# Fitting a minibinder to AmmeMemoRadiSam system protein A

The starting design is a 64-residue minibinder modeled against AmmeMemoRadiSam system protein A from Glycomyces, or possibly one domain of it.

Target: MRAVSHGPPTKSITGRRNSAEPTLRVRSANRRTGTGPAAHPAGRRSRAPRDPAGGAWDHRRMEPHLGPVLTALARSAVATSFGPKPPAAAELLADTPTALAEKAATFVTLERDGALRGCIGTLVALRPLGFDVVRNARLAARDPRMAPVRADEVPGLTFEVAVLTPAETVAVQDFSTLIEGLRPGEDGLTLKDREGRRATFLPSVWGHLHDPHRFVAALLRKGGWPRRLWAGDLRTAPWPAGLTAERYGTTVYTG

Starting binder: KKYRPYRAPPDVKILFVTPIRAEPDGSYYAWLFTSDGREIVVKNRPDGTVEQVADNFEEWLESD

Computed backbone of the complex, before any changes:
């Protein structure tokens, strides 16, 4: 369920078809997840080994085979955290795939009996994927908004790991094109300018701001851009010099 | 600015926590959806603290 593309994810794709799928953030149903509440611009011309981003691959997806690794890591991080000397993240990461060494931002959500048990994450890629998952899993088990997870609860928990995908530049020079190109329910959006303004909304915001015009206007507002820009009709507003846009998504694994 | 730590009341469950915006320092804003029908905005900080910053999304949008 979730989620869909832009390219049509592109794909469609292989096991894809695809591509047709994970969303995000929001709504209900069904999941074992507490929906809870959530860089490398490689691509030069060389595409061998073929970068899926250049093909039909949806930029918001990660390799599917990593899911069991990430959810098992999150479970292990929590399960081992109750003793007097919990293993360091490096010990838990021994023998894990090298893909976990790439920087990424993640959210870890714990559920018990279909209800949220804890949810903590990182929204800026500050550390390697595996370290971020271990950190967030342990913090989610001690989410200050509710009682800490007890060791005897761990077998009954479901773990969700959401990974933010690498940001891609959105090559636009006007708001009409930006607004028309956004994919509600899928795209996270970052705007920044030369004066140091920077703001982002995660895909989950589409659940309240499902109209792309409102989504972009609210993002500009929270980013501190002048009211005269975002308070009117953006489709007729001048594109500020130096404004750049990037989009990203999330891939969600459950175990 | 008044610090408002958030902890769910005894008879209220947190149904969803939905992140909405990140800051460069590692903090982030999120919606909390609770069983009593509220949709408040909180700020999570890297030190693990969680503060309520608005009673709803629209109030948060209008604040600086």
């Amino acid at each position: 369920m979730r989620a869909v593309s832009h390219g049509p994810p592109t794909k469609s794709i292989t096991g894809r078809r695809n591509s047709a799928e994970p969303t995000l953030r929001v709504r209900s149903a069904n999941r074992r997840t507490g929906t809870g509440p959530a860089a490398h611009p490689a691509g030069r011309r060389s595409r061998a080994p073929r970068d899926p981003a250049g093909g039909a691959w949806d930029h918001r997806r990660m390799e599917p085979h990593l899911g069991p690794v990430l959810t098992a890591l999150a479970r292990s991080a929590v399960a081992t955290s109750f003793g007097p000397k919990p293993p360091a993240a490096a010990e838990l990461l021994a023998d894990t795939p090298t893909a976990l060494a790439e920087k990424a931002a993640t959210f870890v959500t714990l559920e018990r009996d279909g209800a949220l048990r804890g949810c903590i994450g990182t929204l800026v890629a500050l550390r390697p994927l595996g370290f971020d998952v271990v950190r967030n899993a342990r913090l989610a088990a001690r989410d200050p908004r509710m009682a800490p997870v007890r060791a005897d609860e761990v077998p009954g928990l479901t773990f969700e790991v959401a990974v933010l995908t690498p940001a891609e530049t959105v090559a636009v020079q006007d708001f009409s094109t930006l607004i028309e190109g956004l994919r509600p329910g899928e795209d996270g959006l970052t705007l920044k300018d030369r004066e140091g303004r920077r703001a982002t909304f995660l895909p989950s915001v589409w659940g309240h701001l499902h109209d792309p015009h409102r989504f972009v206007a609210a993002l500009l507002r929270k980013g501190g851009w002048p009211r005269r820009l975002w308070a009117g009709d953006l489709r007729t507003a001048p594109w500020p010099a130096g404004l750049t846009a990037e989009r990203y998504g999330t891939t969600v694994y459950t175990g | 600015k008044k610090y408002r730590p958030y902890r769910a009341p005894p008879d209220v469950k947190i149904l969803f926590v939905t992140p909405i915006r990140a800051e460069p320092d590692g903090s982030y804003y999120a919606w909390l959806f609770t069983s009593d029908g509220r949709e408040i905005v909180v700020k999570n900080r890297p030190d693990g603290t969680v503060e309520q910053v608005a009673d709803n999304f629209e109030e948060w949008l209008e604040s600086d």

The binder's first strand crosses the site, placing P19 against target F107, L123 and L202, while I20 makes a backbone hydrogen bond with target L202. On one side, binder Y6, A8, I14, V17, L32 and V50 gather around target R145. On the other, the binder's helix meets target F201, H208, L209, A218, R221 and K222.

All structures here are computed, and the binding outcomes are predicted from them rather than measured. Each variant mutates the best design so far and is compared with it.

## The flanks and the central strand

What follows from I to Y at position 14, L to E at position 32 and F to H at position 57? Binder I14 touches target L116, R145 and M146, binder L32 touches target R145, and binder F57 rests on target H208 and L209.

The variant scores far below the start and has no reliable pose. Making these hydrophobic residues more polar may weaken both flanks, but their effects cannot be separated.

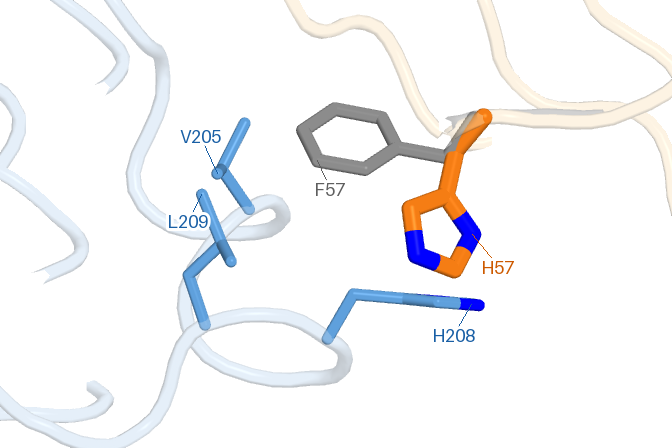
F to H at position 57, overlaid on the earlier pose, with the old side chain gray, the new one orange and target V205, H208 and L209 blue. Only one of the repeated predictions is pictured each time, with dashes for its possible hydrogen bonds; the text goes by what most predictions agree on, which may be fewer bonds.

What does S to L at position 63 do? This residue in the binder's tail has a backbone hydrogen bond with target K222.

The variant scores about level with the start, which is kept. The pose shifts but the bond survives, plausibly because it needs no particular binder side chain.

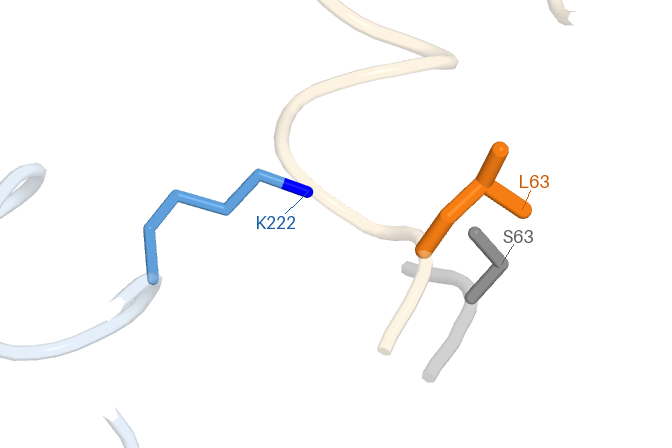
S to L at position 63, beside target K222.

How do I to K at position 20 and L to H at position 61 fare together? Besides bonding to target L202, binder I20 touches target V205. In the helix, L61 contacts target A218 and K222 and has a backbone bond to target R221.

By the model, binding becomes far less likely, and no dependable pose emerges. Either mutation could spoil hydrophobic packing, and lysine adds positive charge near an already basic surface.

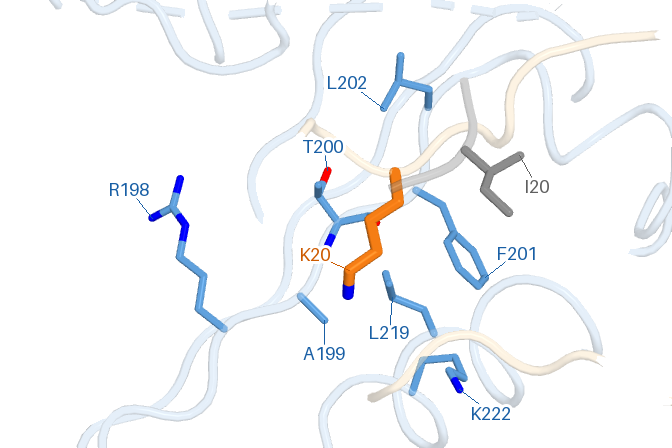
I to K at position 20, overlaid on the earlier pose, near target T200, F201, L202 and K222.

What about A to Q at position 8 with P to L at position 19? Loop residue A8 pairs its backbone with that of target R145. Binder P19 sits against target F107, L123 and L202, with a backbone bond to target S204.

This pair scores below the start. Its placement is too uncertain to read contacts from. Proline's compact ring may suit that hydrophobic patch, though the glutamine could also be responsible.

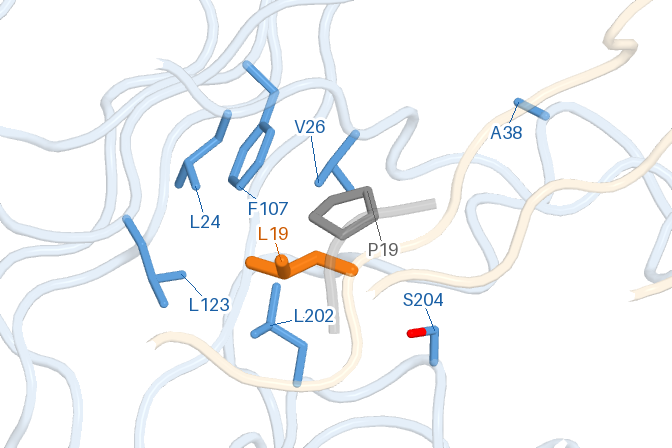
P to L at position 19, with target F107, L123, L202 and S204.

## The second strand and the chain ends

What happens with F to K at position 33, a second-strand residue that has no consistent contact with the target?

The variant is more likely to bind, by the model, and becomes the best design so far. K33 has no steady contact either, but the pose shifts. Binder L61 trades target K222 for L209, binder E62 gains a backbone bond to target R221, and binder L32 leaves target R145. The benefit appears to be indirect.

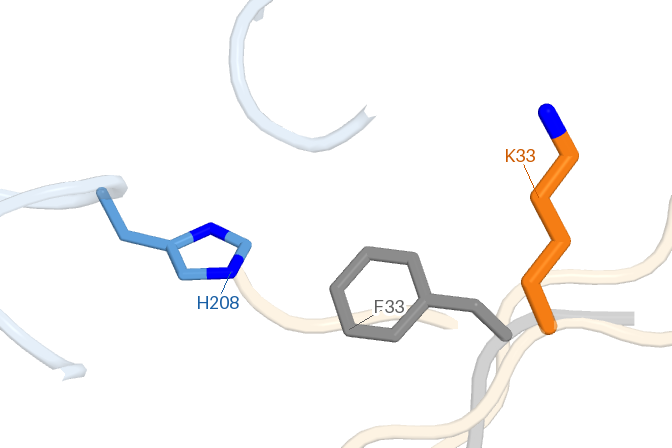
F to K at position 33, with target H208.

With K33 carried forward, what does S to F at position 63 do? Binder S63 now hydrogen-bonds to target K222 through both backbone and side chain.

It scores below the best design so far. F63 keeps only the backbone bond, while binder L61 loses target L209 and binder E62 loses its bond to target R221. The bulky ring may unsettle the end of the helix.

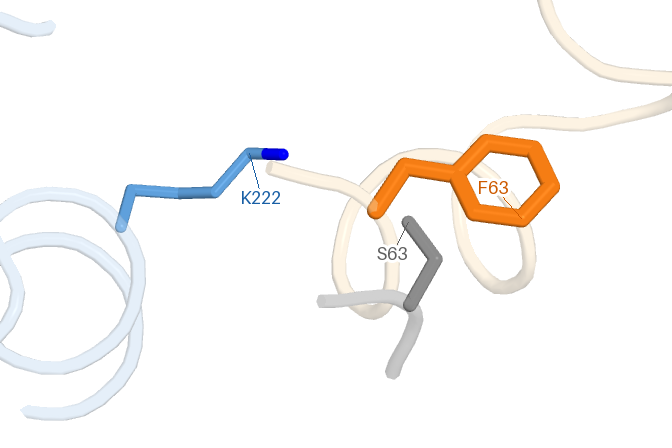
S to F at position 63, beside target K222.

And S to Q at position 63, starting from the same bonds to target K222?

The predicted chance of binding is about unchanged, and serine stays. Glutamine also keeps only the backbone bond, so losing serine's side-chain bond does not by itself explain the phenylalanine result. Since leucine was tolerated earlier, the rigid ring is a likelier cause than hydrophobicity.

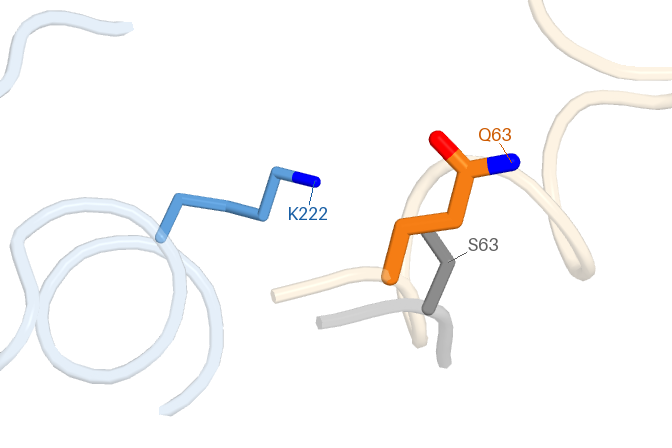
S to Q at position 63, beside target K222.

What comes of K to M at position 1, where the binder makes no lasting target contact?

The two designs score about alike, and lysine is retained. Methionine finds no steady partner either, as expected for a chain end outside the interface.

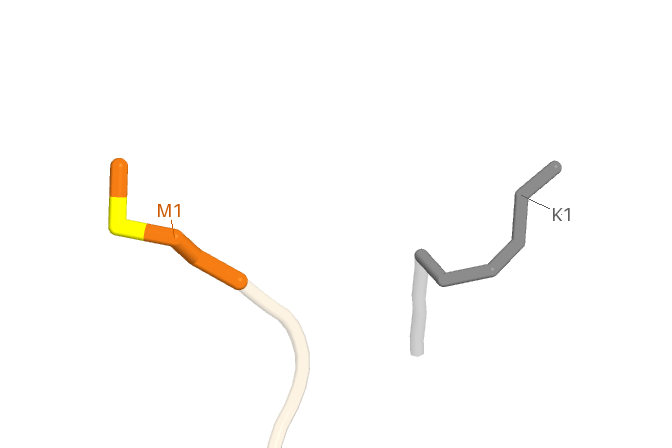
K to M at position 1, with the old binder overlaid on the new pose and no target residue near enough to draw.

## The helix and the sheet

How do V to Y at position 50 and F to Q at position 57 compare? On the fourth strand, V50 touches target R145, while the helix's F57 lies against target H208 and L209.

The model makes this variant less likely to bind. Y50 touches target P144 and R145, and Q57 contacts and hydrogen-bonds to target H208 but loses L209. Binder P19 and W31 gain target M1 and V205, respectively. A polar bond may be a poor substitute for aromatic packing, although the tyrosine could contribute.

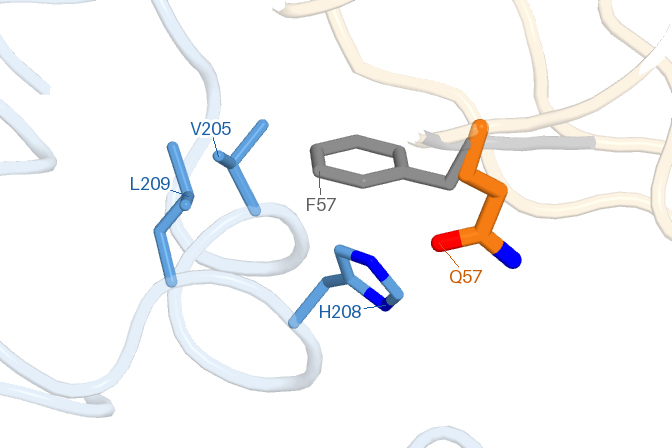
F to Q at position 57, facing target V205, H208 and L209.

What is the effect of T to V at position 18, where the first strand touches target S204?

The variant scores about the same, so threonine remains. Valine keeps the contact, suggesting that a similar branched shape serves without the hydroxyl.

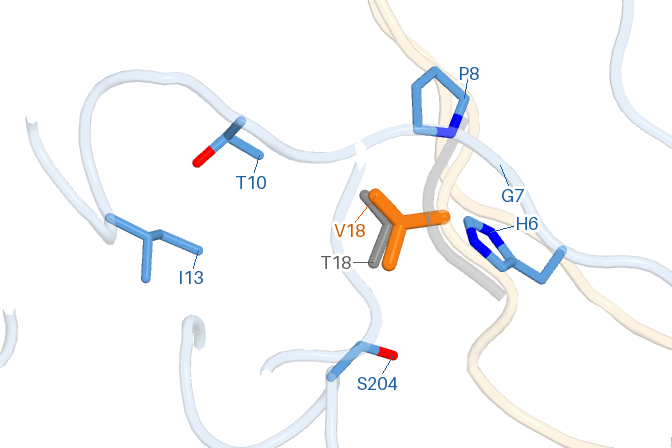
T to V at position 18, near target P8, I13 and S204.

What results from A to W at position 8, R to A at position 21 and S to Q at position 63? Binder A8 and S63 bond to target R145 and K222, respectively. Binder R21 touches target F201 and K222 and bonds to the latter's backbone.

This variant scores above the best design so far and replaces it. W8 has no steady contact, A21 keeps only target F201, and Q63 keeps its backbone bond. In the shifted pose, binder V17 leaves target C119, while binder A22 touches target T200 and pairs backbones with it. Removing a long, positive side chain near target K222 may let the strand settle closer, but no variant isolates that mutation.

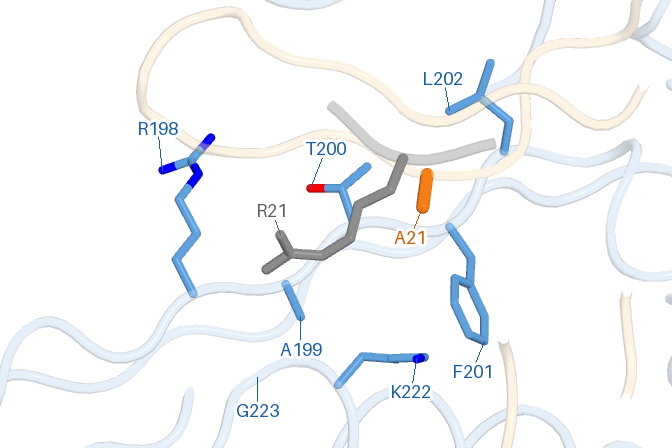
R to A at position 21, with target T200, F201 and K222.

## The first strand and the R145 loop of the target

From there, what do W to A at position 8 and F to S at position 16 do? W8 lacks a steady contact, and first-strand F16 only grazes target S12, I13 and L116.

Binding is more likely, by the model, and both mutations are carried forward. A8 regains its backbone bond with target R145, and S16 brushes target N18, S19 and L116. As the pose shifts, binder V17 recovers target C119 and binder F57 loses target L209. The restored bond, the removal of a little-used ring, or both may help.

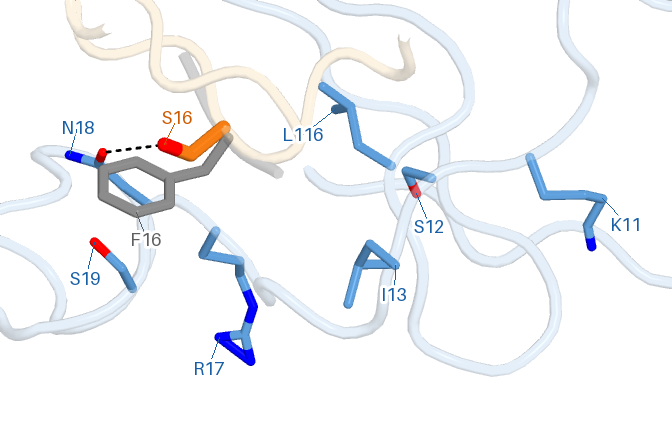
F to S at position 16, near target S12, I13, N18, S19 and L116.

How does the binder respond to P to F at position 10, L to S at position 15 and E to D at position 62? Loop residue P10 has no steady contact, and L15 skims target R16, N18 and L116. Binder E62 has a backbone bond to target R221.

The combination scores below the best design so far. F10 finds no stable partner, and S15 only grazes target L116. D62 keeps its bond and adds packing and a salt bridge with target R221. The pose shifts, and binder P46 gains a backbone bond to target R135, but binder A8 loses its bond to target R145. That loss may outweigh the gains.

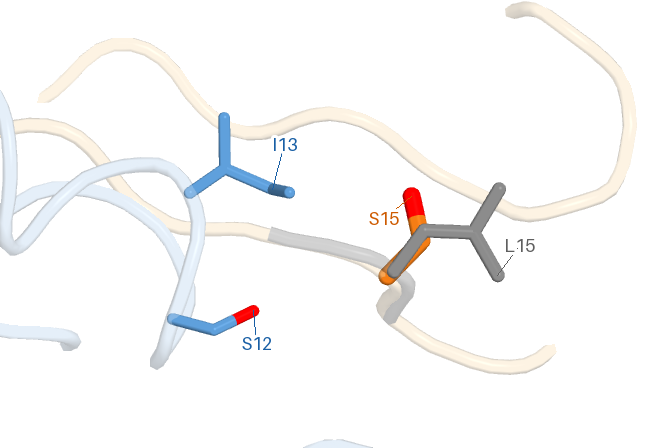
L to S at position 15, with target S12 and I13.

What about N to F at position 44, a third-strand residue that now hydrogen-bonds to target R145?

By the model, this variant is less likely to bind. F44 lies against target I120 and R145, but its ring cannot keep the hydrogen bond, and the shifted pose also breaks binder A8's bond to target R145. This arginine seems to need polar partners as well as packing.

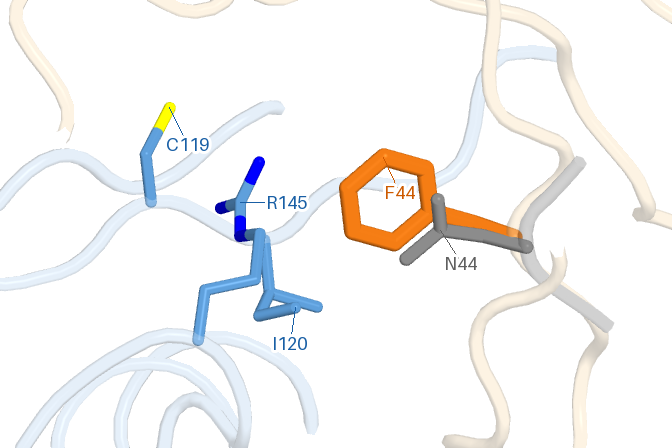
N to F at position 44, beside target C119, I120 and R145.

What follows from P to V at position 19 with E to L at position 23? Binder P19 touches target F107 and L202 and bonds to target S204, while binder E23 just reaches target V124.

The pair scores below the best design so far. V19 keeps proline's contacts, and L23 makes no steady ones. The pose shifts, however, parting binder V17 from target R145 and costing binder Y28 its packing and bond with target G121. Proline may set the strand's shape, though neither replacement for it is tested alone.

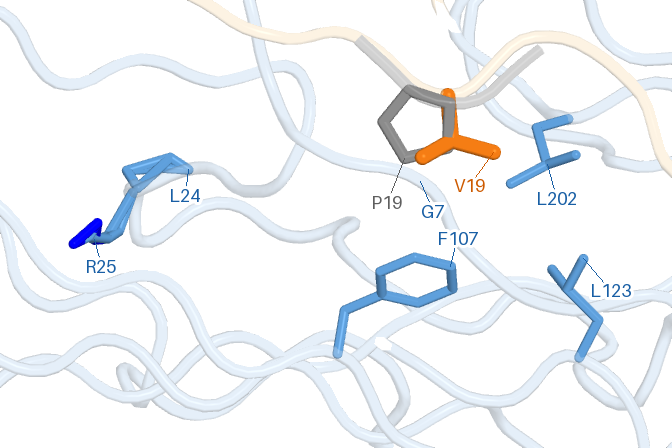
P to V at position 19, with target F107, L123 and L202.

## The whole interface

The best design overall carries F to S at position 16, R to A at position 21, F to K at position 33 and S to Q at position 63. It scores far above the start, and its interface is predicted with confidence.

Final binder: KKYRPYRAPPDVKILSVTPIAAEPDGSYYAWLKTSDGREIVVKNRPDGTVEQVADNFEEWLEQD

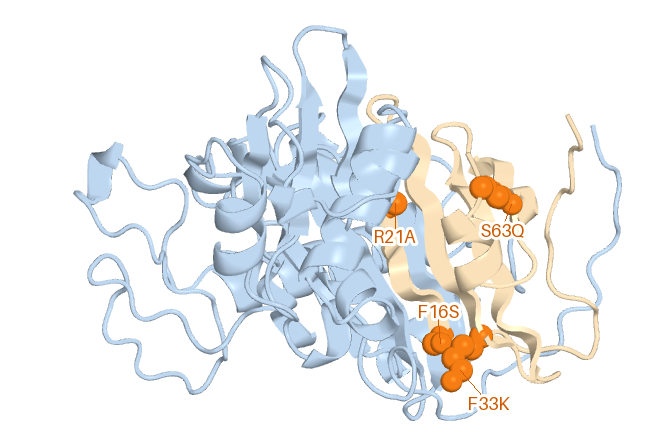
The final complex, with the target pale blue, the binder pale orange and side chains that differ from the start as orange spheres.

At the center, the predictions favor a strand whose backbone bonds to target S204, L202 and T200 through binder P19, I20 and A22, with aromatic Y28 alongside. Combined mutations suggest keeping proline at 19, a hydrophobic residue at 20 and small residues at 16 and 21. Lysine is favored over phenylalanine at 33, and touches target S19 in the final model.

Around target R145, they favor packing from binder Y6, I14, V17 and V50, together with A8's backbone bond and a polar N44. On the helix, they favor hydrophobic F57, W60 and L61 against target F201, H208, L209, A218 and K222.

Binder positions 1, 18 and 63 tolerate some change. The predictions disfavor phenylalanine at 44 or 63, combinations that make hydrophobic contact residues polar, and added contacts that come with a loosened hold on target R145.